Designing a nanobody against a YdaS family protein

The target is a YdaS family helix-turn-helix protein from Variovorax paradoxus: MEHRNELTPRAALDRAIDAAGGKTSLMRKLNERGHEVNSHNTISQWQINGTPEKYCPDIEDLTGVRCELLSPKTNWSVLRGPKRRNRQQQVA

The starting nanobody, numbered sequentially along its chain: QVQLVESGGGLVQPGGSLRLSCAASGITIEDDSIGWYRQAPGKQRELVARSYLHGRDKYADSVKGRFTISRDNDKSTVYLQMNSLKPEDTAVYYCNINRRPPGLGIATESWGQGTQVTVSS

Every structure and binding outcome here is a computed prediction, not a measurement.

1. We change L to M at position 104 and E to R at position 109, both in CDR3. L104 grazes target R15, and E109 sits near the like-charged target E32. Is the variant predicted to bind less or more avidly than the starting design, our first reference? Much less avidly. No reliable pose emerges, so contacts cannot explain the loss, and the reference stays.

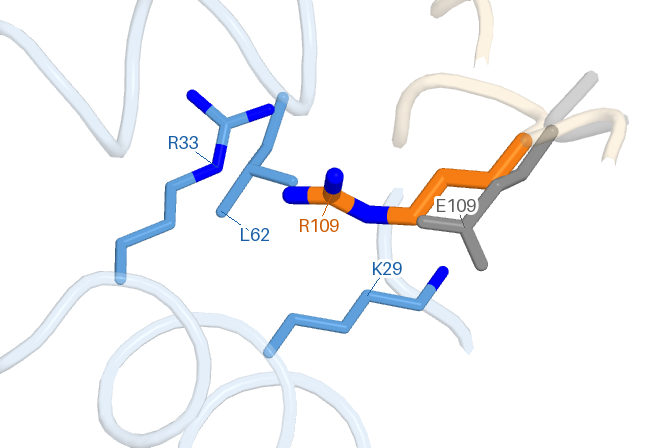
E to R at position 109, overlaid on the earlier pose near target K29, R33 and L62, with the old side chain gray, the new one orange and target residues blue. Here and below, any dashes link polar atoms that lie close in one sampled model; the text follows the consensus of the predictions, so the two can differ.

2. Next come E to S at position 30 in CDR1 and H to R at position 54 in CDR2. E30 brushes target R84 and R85, while H54 rests against L79 and K83 and hydrogen-bonds to the G81 backbone. Is the predicted effect on affinity enhancing, neutral or detrimental? Neutral, so neither is kept. S30 only skims target K83. R54 preserves the histidine's contacts and adds R80, a gain perhaps offset by repulsion from K83.

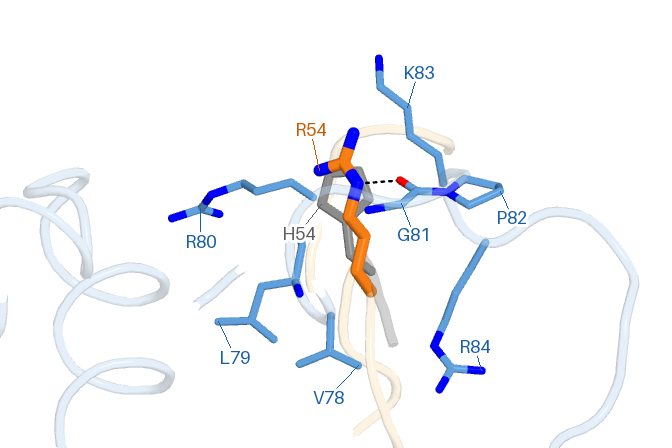
H to R at position 54, beside target residues V78 through R84.

3. This round changes E to R at position 30, replacing the glutamate that brushes target R84 and R85. Does the model make it a stronger binder or a weaker one? Neither, and the reference stands. The pose moves and R30 just reaches target R87. Tolerating a charge reversal suggests that this position contributes little.

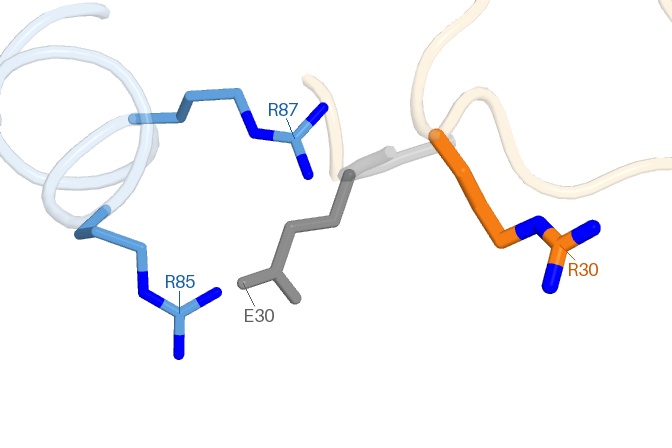
E to R at position 30, with target R85 and R87.

4. In CDR3, we try R to M at position 100 and G to L at position 105. R100 hydrogen-bonds to the backbone of target E60 and lies against G64; G105 has no stable partner. Should we expect less or more avid binding? About equally avid, so both are dropped. M100 lies along target T63 and G64, and L105 grazes those and R15. Nonpolar contact may make up for the lost hydrogen bond.

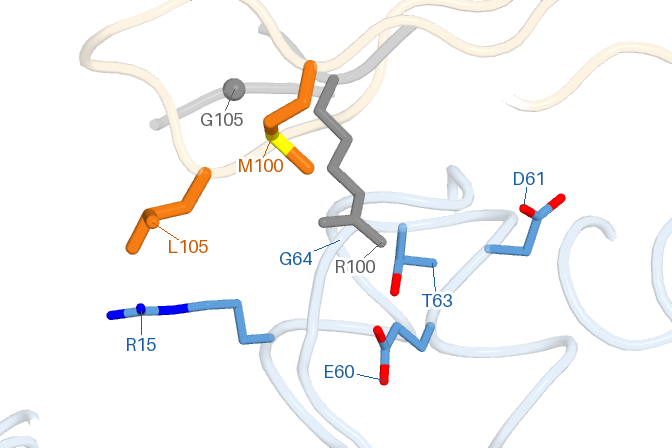
R to M at position 100 and G to L at position 105, with target R15, E60, T63 and G64.

5. Now we change R to Q at position 50 in CDR2 and L to R at position 104. R50 forms a salt bridge with target D61 but presses against the positive R33, and L104 grazes R15. How does predicted affinity respond? It improves, making this the new reference. Q50 still rests on target R33, while R104 finds no lasting partner. In the shifted pose, binder S33 hydrogen-bonds to target R33 and binder E109 pairs with R28. Relief of repulsion is a plausible cause, though the two changes are not tested separately.

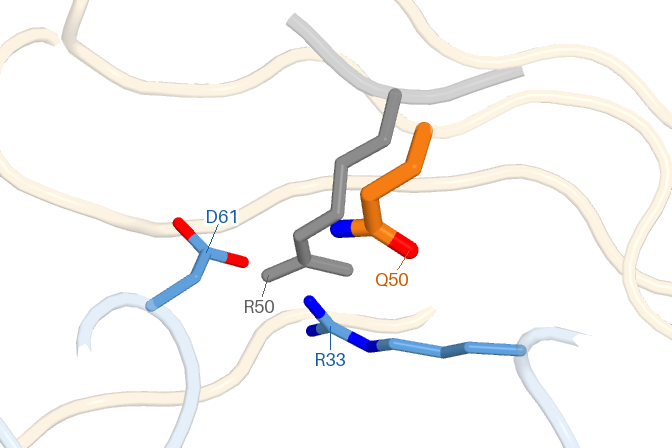
R to Q at position 50, with target R33 and D61.

6. In CDR1, we try E to T at position 30 and D to I at position 31. E30 now lies against target R85, and D31 holds no consistent contact. Is the predicted binder stronger or weaker than the reference? Far weaker, with no dependable pose, and we discard it. Position 30 tolerated earlier changes, which casts suspicion on I31, but the contacts offer no explanation.

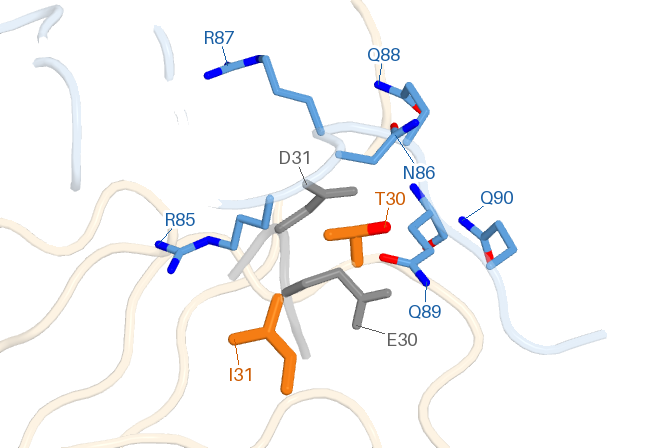
E to T at position 30 and D to I at position 31, overlaid on the earlier pose near target R85 through Q90.

7. The next change is R to Y at position 100, where arginine now runs along target L62, T63 and G64. Is binding predicted to be less or more avid? Less avid, so R100 stays. Tyrosine keeps those contacts and adds a hydrogen bond to the target D61 backbone, but binder N98 loses its bond to the L62 backbone. A rigid ring may suit this stretch less well than flexible arginine or methionine.

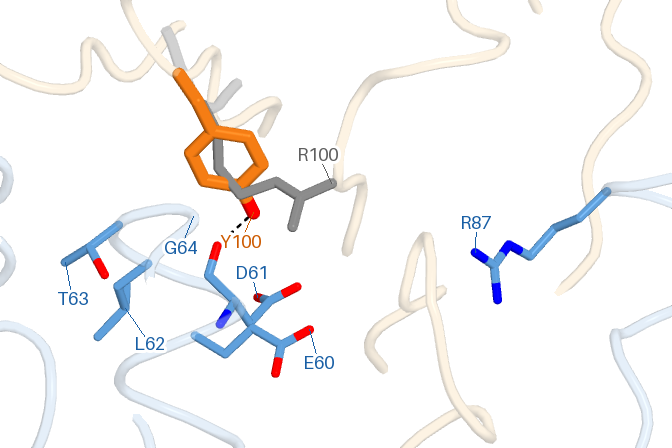
R to Y at position 100, with target E60 through G64.

8. We pair Y to N at position 52 in CDR2 with R to K at position 100. Y52 hydrogen-bonds to target D58 and leans on D58 and D61; R100 covers L62 through G64. Is the computed effect enhancing, neutral or detrimental? Strongly detrimental, and both are set aside. With no trustworthy pose, we can only guess that short asparagine fails to replace the ring's packing, and lysine may share the blame.

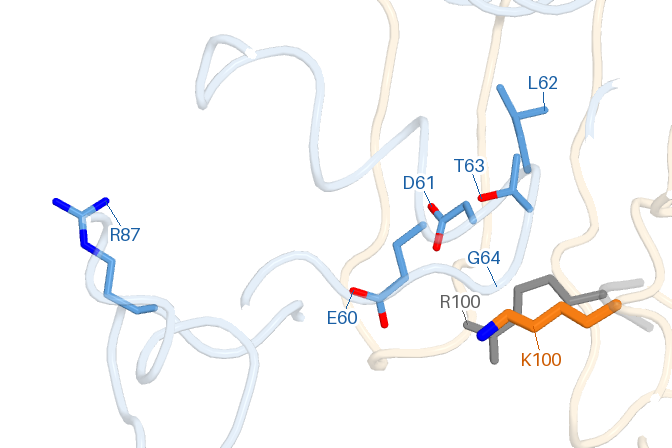
R to K at position 100, with target E60 through G64.

9. This round changes G to F at position 55, where the CDR2 glycine hardly reaches target R84. Does the model favor the variant or the reference? The variant, a stronger predicted binder that becomes the reference. The pose adjusts, and F55 nestles against target P57, C67, W76, L79 and R80. The ring probably helps by covering a largely hydrophobic patch that glycine cannot fill.

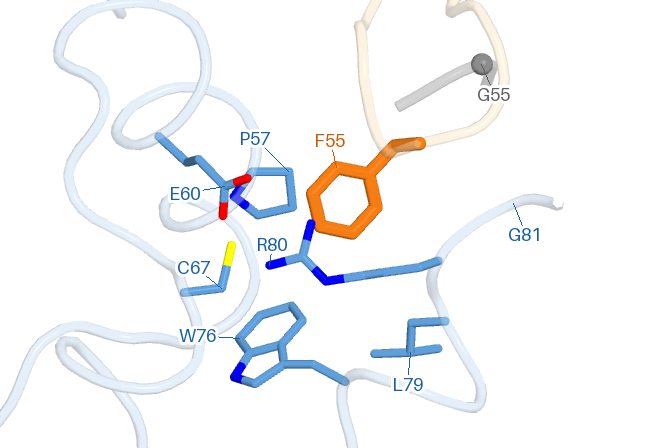
G to F at position 55, with the old binder overlaid on the new pose near target P57, C67, W76, L79 and R80.

10. We try F to S at position 55 and A to G at position 107 in CDR3. F55 fills the patch around target W76, and A107 makes a backbone-to-backbone hydrogen bond with target A19. Is the variant expected to bind less or more avidly? Much less avidly, so the reference holds. S55 merely skims target L79 and R84, and G107 loses the backbone bond. Emptying the patch is a likely cause, though either loss could matter.

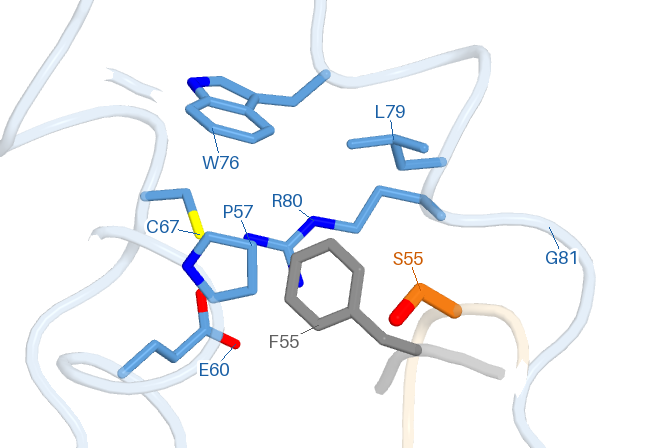
F to S at position 55, with target P57, C67, W76 and L79.

11. Next are S to P at position 33 in CDR1 and G to Y at position 105. Binder S33 hydrogen-bonds to target R33 and D61, while G105 brushes A19. How would you classify the predicted effect? Detrimental, and neither carries forward. Proline still touches target D61 but has no hydroxyl for those bonds, and Y105 makes only glancing contact. Binder E109 also loses its salt bridge to target R28, so the cost may be spread around.

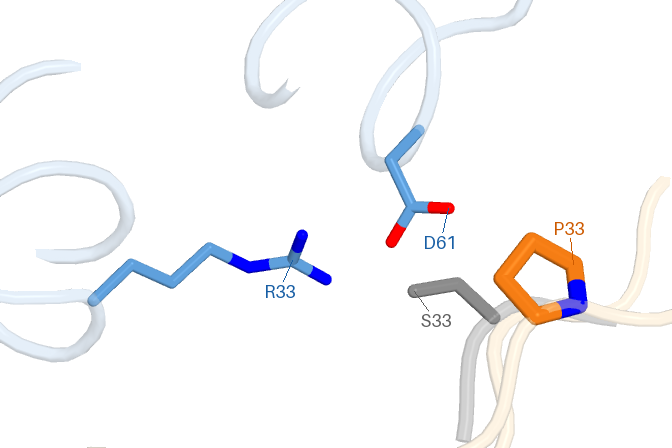
S to P at position 33, with target R33 and D61.

12. In CDR2, we change Y to S at position 52 and R to D at position 56. Y52 lies across target D58 and D61, hydrogen-bonding to D58, and R56 grazes G81. Stronger or weaker in the prediction? Far weaker, leaving the reference in place. S52 hydrogen-bonds to target D61 and D56 pairs with R84, but binder S33 loses its bond to D61 and binder R100 slips off L62 and T63. The new polar contacts apparently cannot replace what is lost.

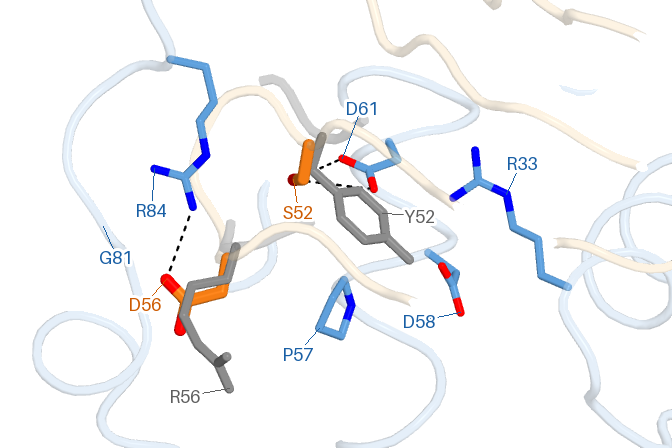
Y to S at position 52 and R to D at position 56, with target D58, D61, G81 and R84.

13. We combine Y to K at position 52 with I to L at position 106 in CDR3. Y52 sits on target D58 and D61, and I106 on G21. Is modelled binding less or more avid? Less avid, so both are dropped. K52 forms salt bridges with both aspartates but comes close to the positive target R33. L106 moves to target A19, and binder R100 leaves L62 and T63. Complementary charge at position 52 seems no guarantee of a gain.

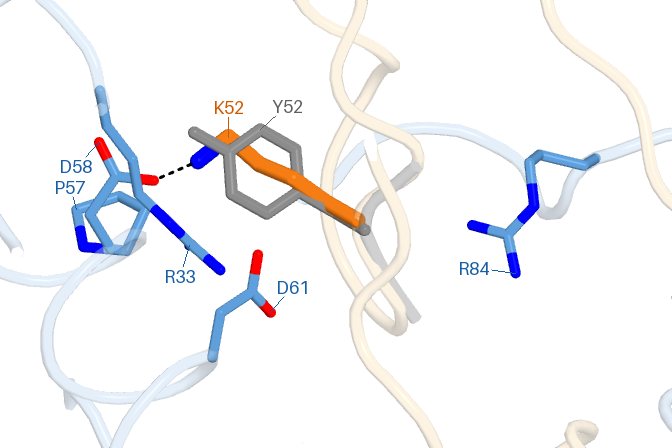
Y to K at position 52, with target R33, D58 and D61.

14. Now come R to Q at position 100 and E to K at position 109. R100 follows target L62 through G64, and E109 pairs with R28 while sitting near E32. Does predicted affinity rise, hold or fall? It falls, and the reference stays. Q100 trades its packing for a hydrogen bond to the target D61 backbone, and K109 switches to E32. Binder A107 loses its bond to target A19, suggesting that CDR3 is less well seated.

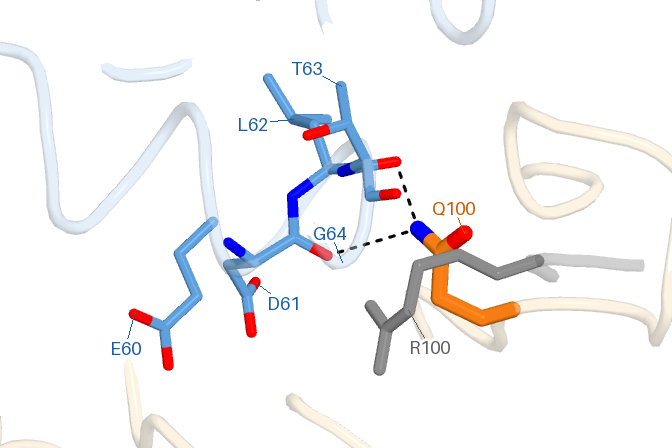
R to Q at position 100, with target E60 through G64.

15. We try Y to R at position 52 and R to P at position 56. Y52 hydrogen-bonds to target D58 and leans on D61, while R56 grazes G81. Is this a stronger or weaker predicted binder? A stronger one, and it becomes the reference. R52 forms a salt bridge with target D58, rests on D61 and makes a backbone hydrogen bond to R84. Unlike lysine earlier, it shows no close approach to R33. P56 only skims target L79 and R80 but may stiffen the loop, so either change could contribute.

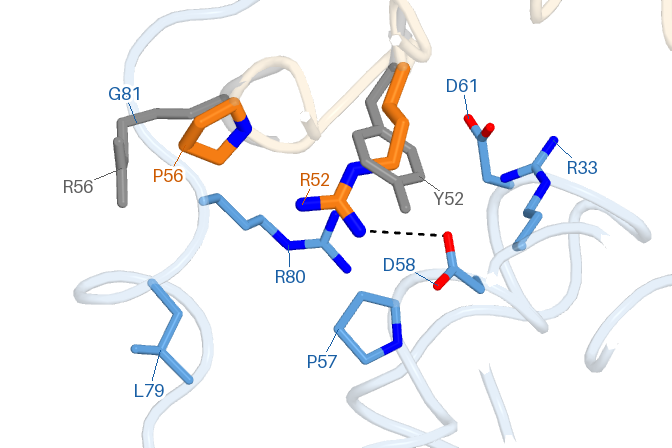
Y to R at position 52 and R to P at position 56, with target D58, D61, L79 and R80.

16. This round changes R to H at position 52, where arginine engages target D58, D61 and R84. Should the variant bind less or more avidly? Less avidly, the model says, so R52 stays. Histidine still touches target D61, but the D58 salt bridge becomes a hydrogen bond and the R84 link disappears. With P56 held constant, this suggests that arginine's reach and charge matter together.

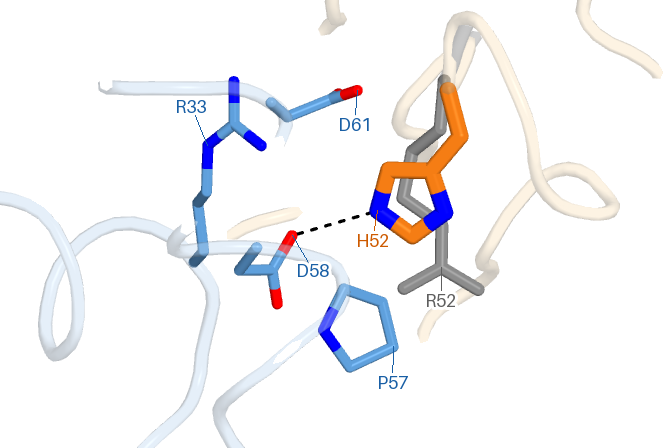
R to H at position 52, with target D58 and D61.

17. We change F to R at position 55 and R to I at position 104. F55 occupies the patch around target W76, and R104 lies against the like-charged target R15. Is the predicted effect enhancing, neutral or detrimental? Severely detrimental, and both are discarded. No credible pose remains. A charge probably suits the hydrophobic patch poorly, although I104 cannot be cleared.

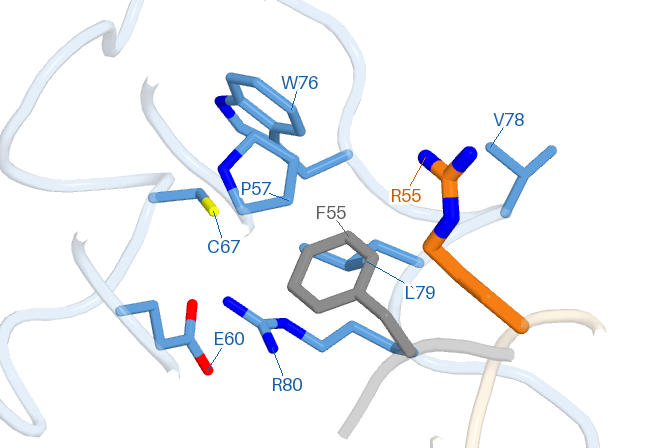
F to R at position 55, with target P57, C67, W76, L79 and R80.

18. We change E to L at position 30, where glutamate now hydrogen-bonds to target Q89. Is the predicted binder stronger or weaker? Neither, so E30 stays. Leucine gives up the bond and just brushes target R85, again suggesting that this position matters little.

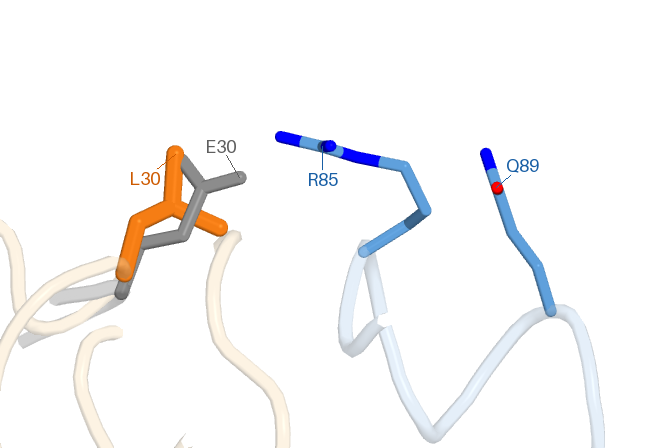
E to L at position 30, with target R85 and Q89.

The best design is the reference from round 15, predicted to bind far better than the start and with a confidently modelled interface. It carries R to Q at position 50, Y to R at position 52, G to F at position 55, R to P at position 56 and L to R at position 104.

Its sequence: QVQLVESGGGLVQPGGSLRLSCAASGITIEDDSIGWYRQAPGKQRELVAQSRLHFPDKYADSVKGRFTISRDNDKSTVYLQMNSLKPEDTAVYYCNINRRPPGRGIATESWGQGTQVTVSS

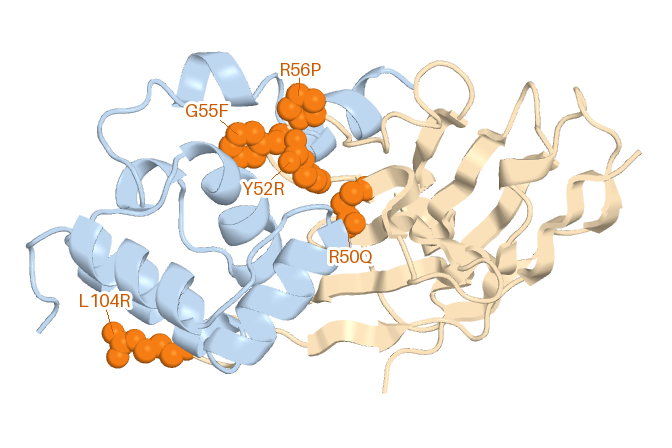
The final complex, with the target pale blue, the binder pale orange and side chains that differ from the start as orange spheres.

So what does this target want? The predictions favor an interface centered on CDR2. The clearest preference is for a large hydrophobic ring at binder position 55, covering target P57, C67, W76 and L79. At position 52 they favor arginine against target D58 and D61, in the company of P56. Beside target R33, the preferred design has neutral glutamine at binder position 50 and a hydrogen-bonding serine at position 33.

In CDR3, the predictions favor a long, flexible side chain at position 100 that lies along target T63 and G64. They also favor keeping A107's backbone bond to target A19 and E109's salt bridge to target R28, though those positions are only tested in paired changes. Binder position 30 is comparatively forgiving. The things to avoid appear to be small or charged residues at 55, short ones at 52, tyrosine at 100 and positive charge crowding target R33.